The binder covers a surface made of strands and their adjoining loops on a single-stranded DNA-binding protein from Erysipelotrichaceae. Aspartates and glutamates share this surface with lysines and several hydrophobic side chains.

The target sequence: MNLVVLMGTLKVKPVLKESTQGNYYAEAKLEIERVGCESIKDEITITILNELAKEFVKEARENQMVAVKGMIHSDDGDYELIANKISFLS

The starting binder, an antibody Fv: VH: EVQLVQSGAEVKKPGASVKVSCKASGYTLDDPRLYWVRQAPGQGLEWIGEIWIIVSLINFNEKFKSRATLTVDTSTSTAYLELSSLRSEDTAVYYCARISSRHYWGQGTLVTVSS VL: DIQMTQSPSSLSASVGDRVTITCKASQNIYSELAWFQQKPGKAPKGLIRSAKSLVSGVPSRFSGSGSGTDFTLTISSLQPEDFATYYCQQEYALPYTFGQGTKVEIK

Here is the predicted structure of the unmutated complex.
């Protein structure tokens, strides 16, 4: 099972991007307060694809809190999170 | 140790095509996101485009969209930039770069277009 | 396209000097800016990501600041190996444009 759930704050208004093949996507950075040490903030980049990206970018605002469900992929010790569901919490 | 090694310098005539290779070593190429950037002699950097395999995305600076092709051969860990209909203003050093928590750059490939 | 304008175009400084390079975006790019160093005949090297995050292995004398449209790269105590051209790049919107570069020369 490959499932990730995050809740955090958008620090950057996302931009809808269109690939050369005509597919839509967006990238967002979530700021997440570290449990047990709320003065420390982690920044997690998420990737949103296709219709979800269009809906996300249309509604998203800077400093908005969101919940994300998705999957994570490894790449040479790095990780990329692909969102499959996003809920606006504010 | 991760390295990006590019193909050697090329001399081309206007109207020809060039294919620059960028071979990755020291890692498994599972989800490459690679930039291509060029630099004309004495000039600054210009972003050409990117290829992002795991999400099947290829993007170009609109300036190059009609003439450029980006591919990756994962079996050889090699990325390619092909640029067609070359002009003298395409004379530049072409770089590949890997986008990750650390940035890796190829050594550059000089492409000279002269008549 | 988002235009990135660096200033100055070039500067001369002595070893030990504090050097400041600025980069201005033609629109709000939030913190989506990177800084690169390029020495003659060499590929660029990443210095700063996300406006202020130091790339692994980069000396702590390099720092980045700013958000929105105005960004700064600072070298707190210039070293002989810092002679290079520096570029900013926005990574907010396609195409990911670079500034025109700032050449730092050692007196």
């Amino acid at each position: 099972m490959n499932l990730v759930v995050l809740m955090g704050t958008l620090k950057v208004k996302p931009v809808l991007k269109e690939s050369t093949q005509g597919n839509y996507y967006a990238e967002a950075k979530l700021e997440i307060e570290r449990v047990g040490c709320e003065s420390i903030k982690d920044e997690i980049t998420i990737t949103i694809l296709n219709e979800l990206a269009k809906e996300f970018v249309k509604e998203a605002r800077e400093n908005q809190m969101v919940a994300v469900k998705g999957m994570i992929h490894s790449d040479d010790g790095d990780y990329e999170l692909i969102a499959n569901k996003i809920s606006f919490l504010s | 140790e991760v390295q990006l090694v590019q193909s050697g310098a090329e001399v081309k005539k206007p109207g020809a095509s060039v294919k620059v290779s960028c071979k990755a070593s020291g890692y498994t190429l599972d989800d490459p996101r690679l930039y291509w950037v060029r630099q004309a002699p004495g000039q600054g950097l210009e972003w050409i485009g990117e290829i992002w395999i795991i999400v099947s995305l290829i993007n170009f600076n609109e300036k190059f969209k009609s003439r450029a092709t980006l591919t990756v051969d994962t079996s050889t860990s090699t990325a390619y930039l092909e640029l067609s209909s070359l002009r003298s203003e395409d004379t530049a050093v072409y770089y590949c770069a890997r986008i990750s928590s650390r940035h890796y750059w190829g050594q550059g490939t000089l492409v000279t277009v002269s008549s | 396209d988002i235009q990135m304008t660096q200033s100055p175009s070039s500067l001369s400084a002595s070893v030990g000097d504090r050097v400041t390079i600025t980069c201005k975006a033609s629109q709000n790019i939030y913190s989506e800016l990177a800084w690169f160093q390029q020495k003659p005949g060499k590929a660029p090297k990443g210095l700063i990501r996300s406006a202020k995050s130091l790339v692994s292995g980069v000396p702590s004398r390099f720092s980045g600041s700013g958000s929105g449209t105005d960004f700064t790269l600072t070298i707190s105590s210039l070293q002989p190996e810092d002679f290079a051209t520096y570029y900013c790049q926005q990574e907010y919107a396609l195409p990911y444009t670079f500034g025109q570069g700032t050449k730092v020369e050692i007196k």

Binder residues are marked HC for the heavy chain or LC for the light chain, and unmarked residues belong to the target. Numbering is sequential along each chain. All structures here are computer models, and the binding effects are predicted from them, not measured.

Is predicted binding gained or reduced with HC Y27K/N59R? Sharply reduced. At the start, HC Y27 in CDR-H1 rests against D76, while HC N59 in CDR-H2 touches S19 and hydrogen-bonds to Y25. With long, positive side chains at both positions, the binder cannot be placed reliably, so neither mutation can be singled out. The starting design remains the running best.

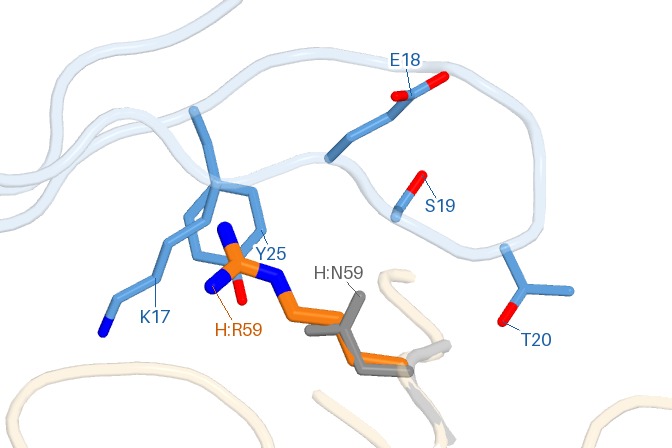
HC N59R is overlaid on the earlier pose near S19, T20 and Y25, with the old side chain gray, the new one orange and target residues blue. The close-ups each come from a single predicted structure, whose polar contacts are dashed; the text goes by what most predictions agree on, which may be fewer bonds.

If the binder carries HC R33Q/R98K, is it expected to bind more strongly? No, much more weakly. HC R33 in CDR-H1 forms a salt bridge with E27, as HC R98 in CDR-H3 does with D75. Glutamine removes the charge, while lysine keeps it but lacks arginine's broad hydrogen-bonding tip. Either could matter, though the variant has no dependable pose to inspect.

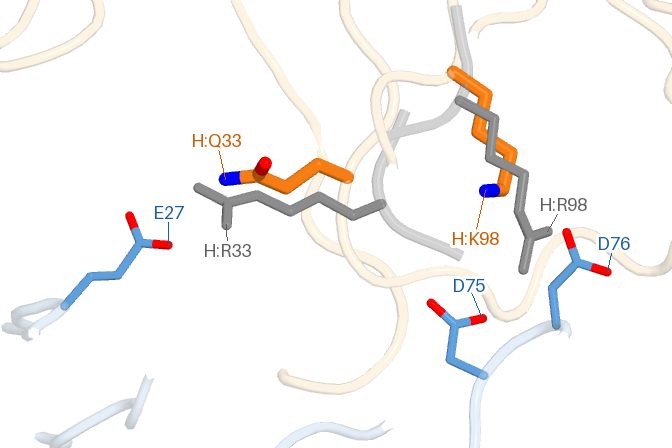
HC R33Q/R98K is shown with E27, D75 and D76.

Does predicted binding go down after HC W52R/V55L? No, it goes up. In CDR-H2, HC W52 lies against Y25, E27, T47 and E80, with a hydrogen bond to E80. Arginine instead forms salt bridges with E27 and E80 and a hydrogen bond to T47, plausibly a better match for this acidic patch. HC V55 touches L49, whereas leucine reaches T47, E80 and I82. The binder also shifts, so credit cannot be divided. Both mutations carry forward.

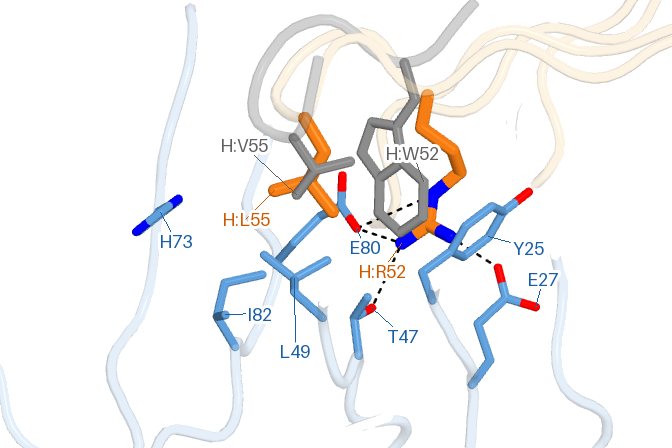
HC W52R/V55L is shown among E27, T47, L49, E80 and I82.

Is LC Y30V/E32Y a predicted improvement over the running best? No, it is a setback. In CDR-L1, LC Y30 spans V12, K13 and E62, but the smaller valine reaches only V12. LC E32 pairs with K29, whereas tyrosine loses that salt bridge and merely grazes E27. The pose moves, and both lost coverage and lost charge pairing may contribute.

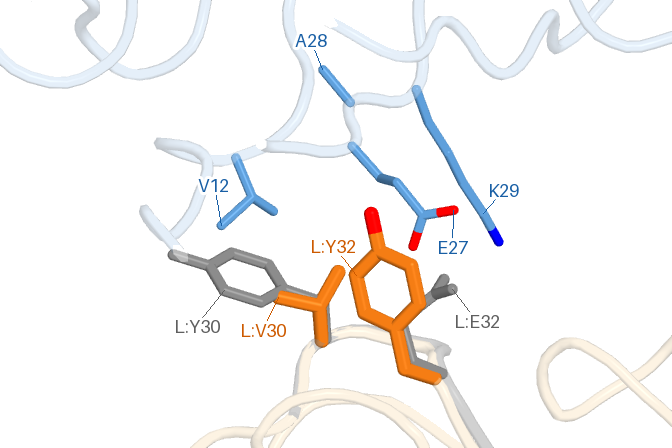
LC Y30V/E32Y appears near V12, E27 and K29, with the old binder overlaid on the new pose.

What happens to predicted binding when HC R102H is introduced? It stays about level. Neither arginine nor histidine at this CDR-H3 position holds a lasting contact with the target in the current design, so there seems little to gain or lose. The running best keeps its arginine.

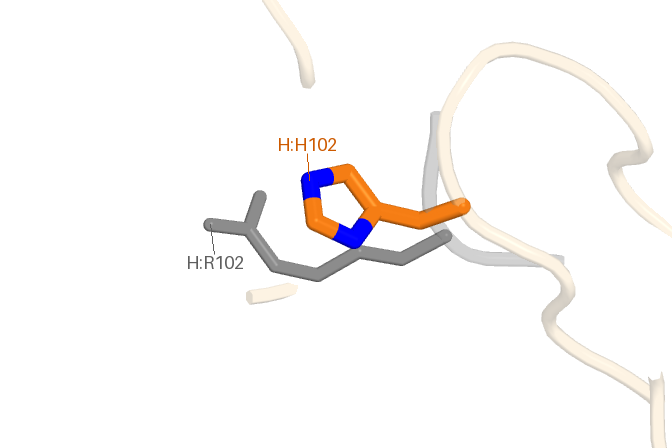
HC R102H is shown with no target residue near enough to draw.

Do the models show binding gained or reduced with HC R52F/LC S31T? Reduced. Phenylalanine leans on Y25 and E27 but cannot reproduce the arginine's salt bridges to E27 and E80 or its hydrogen bond to T47. In CDR-L1, serine and threonine alike only brush V12, which makes the heavy-chain mutation the likelier cause. Neither is kept.

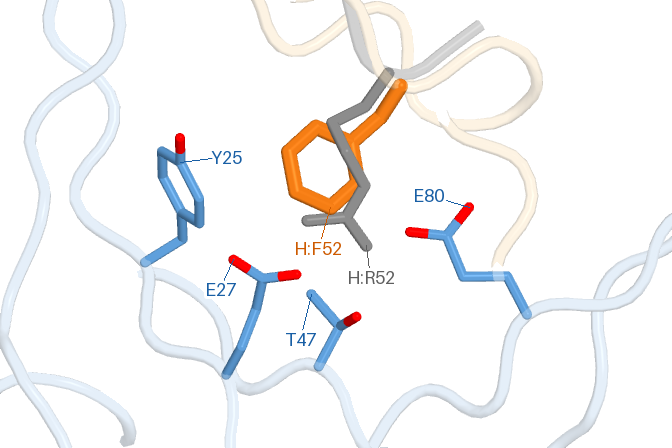
HC R52F is shown with Y25, E27, T47 and E80.

Would HC R33K/LC L94K strengthen predicted binding? No, it would weaken it greatly. The shorter lysine may serve E27 less well than HC R33 does. LC L94 in CDR-L3 sits against K17, so a lysine there could bring like charges together. Both ideas rest on the old contacts, since the variant's placement is uncertain.

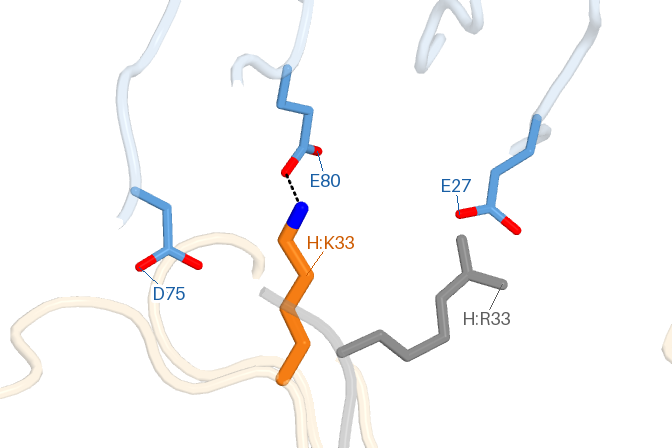
HC R33K is shown with E27, D75 and E80.

After HC R98I/LC Y92F, does computed binding fall? Yes, steeply. HC R98 now pairs with D78, which isoleucine cannot do. LC Y92 in CDR-L3 covers V12 and V15 and hydrogen-bonds to the K13 backbone, and phenylalanine keeps its ring but drops its hydroxyl. Losing these polar groups is a plausible cause, but no trustworthy pose emerges to confirm it.

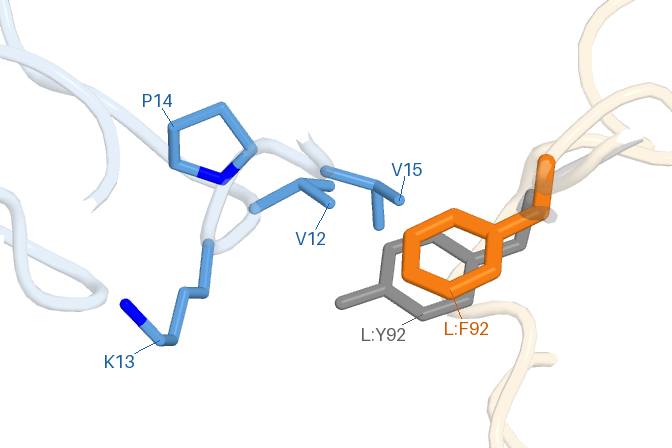
LC Y92F is shown beside V12, K13, P14 and V15.

Does HC I54F/S100G improve on the running best in predicted binding? Yes, it does. HC I54 in CDR-H2 contacts much of the stretch from H73 to E80. Phenylalanine settles on M71, H73 and I82, a more hydrophobic setting that should suit its ring. In CDR-H3, glycine skims D78, where serine has no stable contact. The binder shifts too, restoring the bridge from HC R98 to D75 and separating HC E50 from the like-charged E27. Both mutations are kept, their shares unresolved.

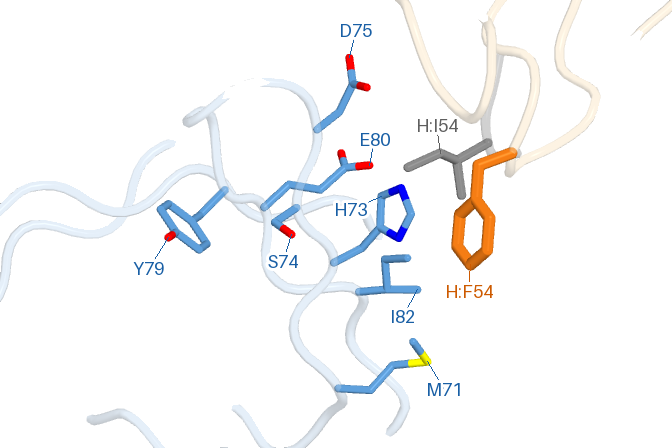
HC I54F is shown with M71, H73, E80 and I82.

Suppose HC S56N/H103S comes next: what happens to modelled binding? It increases. Asparagine keeps the serine's backbone hydrogen bond from CDR-H2 to Q21, and neither residue at HC 103 in CDR-H3 steadily touches the target, so local contacts do not explain the gain. It may be indirect, as HC Y27 now hydrogen-bonds to D75, HC Y104 meets D76, and LC Y92 adds a backbone hydrogen bond to K17. The pair joins the running best.

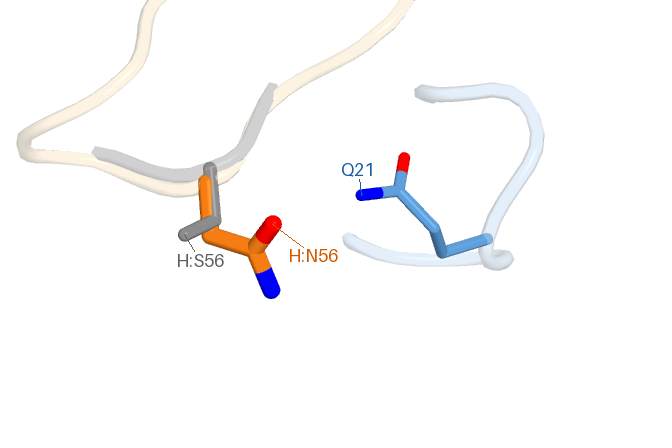
HC S56N is shown beside Q21.

With HC R33H/R102H, is expected binding gained or reduced? Reduced. Histidine at HC 33 loses the bridge to E27 and hardly reaches D75. HC R102 by now has a salt bridge of its own with D76, which also disappears, as do the contacts of HC Y104 with D76. Short, mostly neutral histidine seems a poor substitute near these acids, and a mutation that is harmless in an earlier design need not stay so.

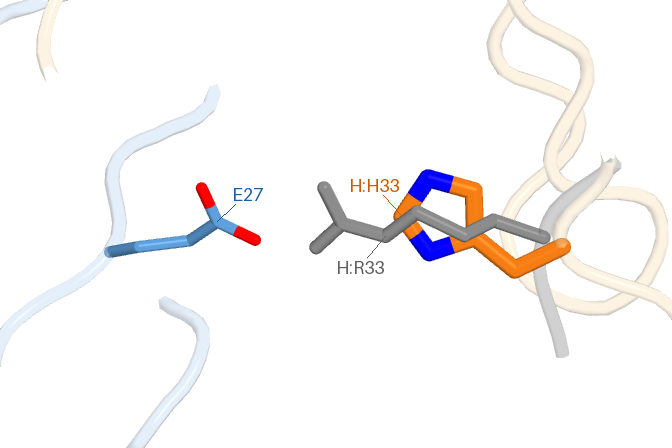
HC R33H is shown beside E27.

If the binder carries HC D30F/I58V, does its predicted binding get stronger? No, it weakens. Replacing HC D30 in CDR-H1 removes a negative charge near D75, but phenylalanine finds no steady partner. In CDR-H2, valine preserves the backbone hydrogen bonds to T20 and Q21 yet loses isoleucine's snug fit against Q21. That loss, along with lost contacts from HC Y27 to D75 and HC Y104 to D76, may outweigh any relief from repulsion.

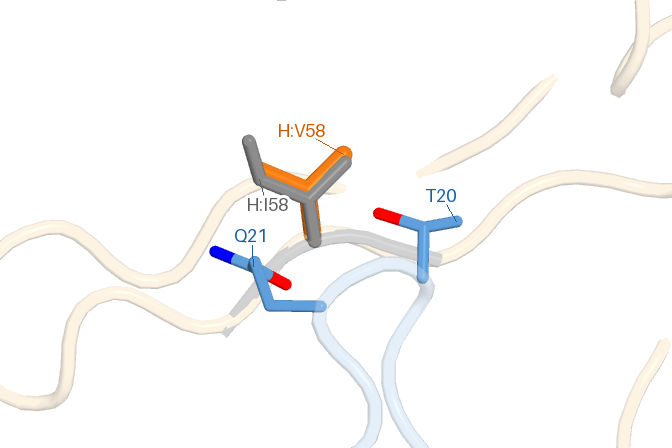
HC I58V is shown with T20 and Q21.

Does HC R52Y/N56T bring predicted binding down? No, it stays roughly level. Tyrosine gives up the salt bridges but lies against E80 and hydrogen-bonds to it, while threonine retains the backbone bond to Q21. HC F54 also gains contact with I82. The hydroxyl may offer compensation that phenylalanine at HC 52 cannot, though the backgrounds differ. This step leaves the running best unchanged.

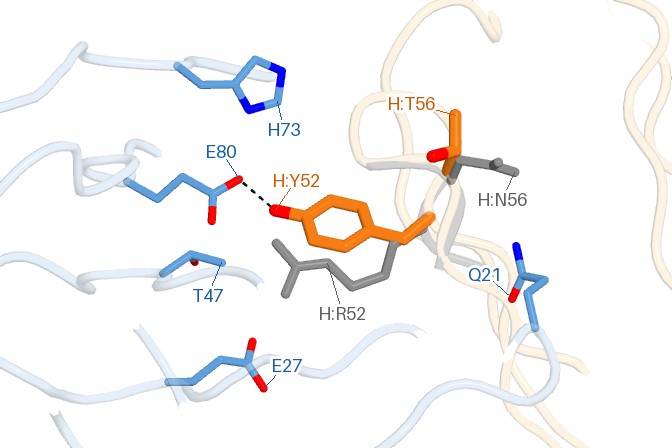
HC R52Y/N56T is shown with Q21, E27, T47 and E80.

Is the HC R52H/R102E variant expected to bind better than the running best? No, far worse. Histidine still hydrogen-bonds to E27 and E80, but the salt bridges are gone. Glutamate at HC 102 loses hold of D76, and the pose changes. Removing positive charges while adding a negative one probably sits badly with so acidic a surface.

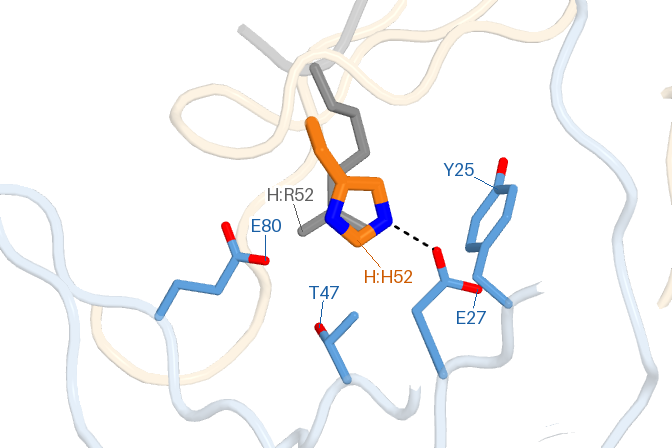
HC R52H is shown among Y25, E27, T47 and E80.

What becomes of predicted binding with HC Y27D/G100H? It decreases. HC Y27 covers D75 and D76 and hydrogen-bonds to D75, whereas aspartate keeps no contact and may be repelled. Histidine at HC 100 gains a hydrogen bond to D78, which glycine only skims, but HC R98 lets go of D75. The new bond apparently cannot repay the losses around this loop.

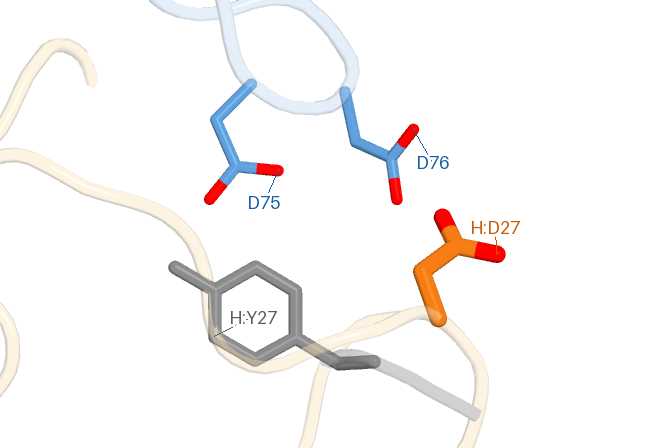
HC Y27D is shown with D75 and D76.

Is computed binding gained or reduced with HC P32A? Gained. Proline in CDR-H1 presses on D75, while alanine scarcely reaches it. Elsewhere, HC R52 gains a hydrogen bond to T47 and HC F54 takes over contact with I82 from HC L55, though LC Y92 leaves V12. Removing a rigid proline may let neighbouring loops settle more favorably. The mutation acts alone in this step, so it earns the credit and is kept.

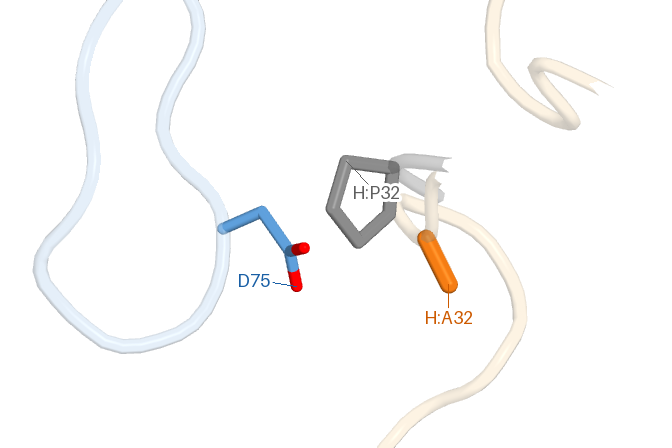
HC P32A is shown beside D75.

Would the binder be predicted to hold more tightly with HC L55I/R98L? No, more loosely. Isoleucine at HC 55 touches L49 just as leucine does. Leucine at HC 98, however, forfeits the salt bridges to D75 and D78 and the hydrogen bond to the D75 backbone. That is the likelier source of the decline, and neither mutation is kept.

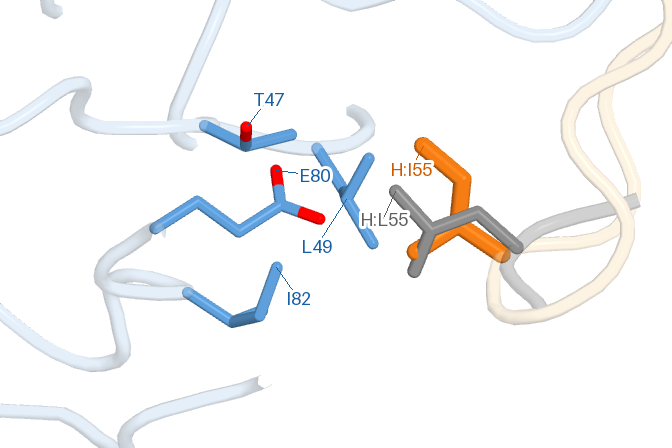
HC L55I is shown with T47, L49, E80 and I82.

The best design overall carries HC P32A/W52R/I54F/V55L/S56N/S100G/H103S with an unchanged light chain. Its interface is modelled with confidence, and its predicted binding is far better than that of the start.

Its sequence: VH: EVQLVQSGAEVKKPGASVKVSCKASGYTLDDARLYWVRQAPGQGLEWIGEIRIFLNLINFNEKFKSRATLTVDTSTSTAYLELSSLRSEDTAVYYCARIGSRSYWGQGTLVTVSS VL: DIQMTQSPSSLSASVGDRVTITCKASQNIYSELAWFQQKPGKAPKGLIRSAKSLVSGVPSRFSGSGSGTDFTLTISSLQPEDFATYYCQQEYALPYTFGQGTKVEIK

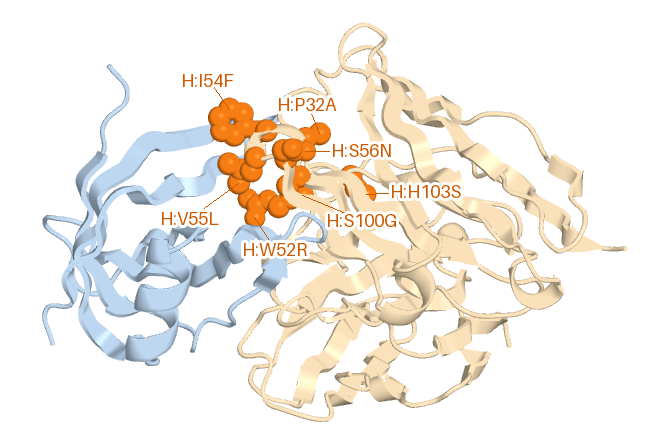
The final complex shows the target in pale blue and the binder in pale orange, with side chains that differ from the start as orange spheres.

Against this target, the predictions favor positive charge and hydrogen-bond donors facing the acidic residues: HC R33 at E27, HC R52 at E27 and E80, HC R98 at D75 and D78, and HC R102 at D76. Tyrosine appears to be a workable alternative at HC 52, and HC Y27 and HC Y104 add rings and hydrogen bonds around D75 and D76. The favored design also sets an aromatic HC F54 on M71, H73 and I82, an aliphatic HC L55 on L49 and HC I58 along T20 and Q21, with alanine preferred to proline at HC 32. On the light chain, it keeps LC Y30 and LC Y92 along the loop from V12 to V15, an acidic LC E32 opposite K29, and an uncharged LC L94 beside K17.

The predictions argue against acids facing D75 and D76, lysine next to K17, and smaller side chains at LC 30 or HC 58. Every variant that replaces HC R33 or HC R98 also fares worse, even with lysine. Because most mutations come in pairs, these preferences are inferences, with the most consistent support for keeping those arginines.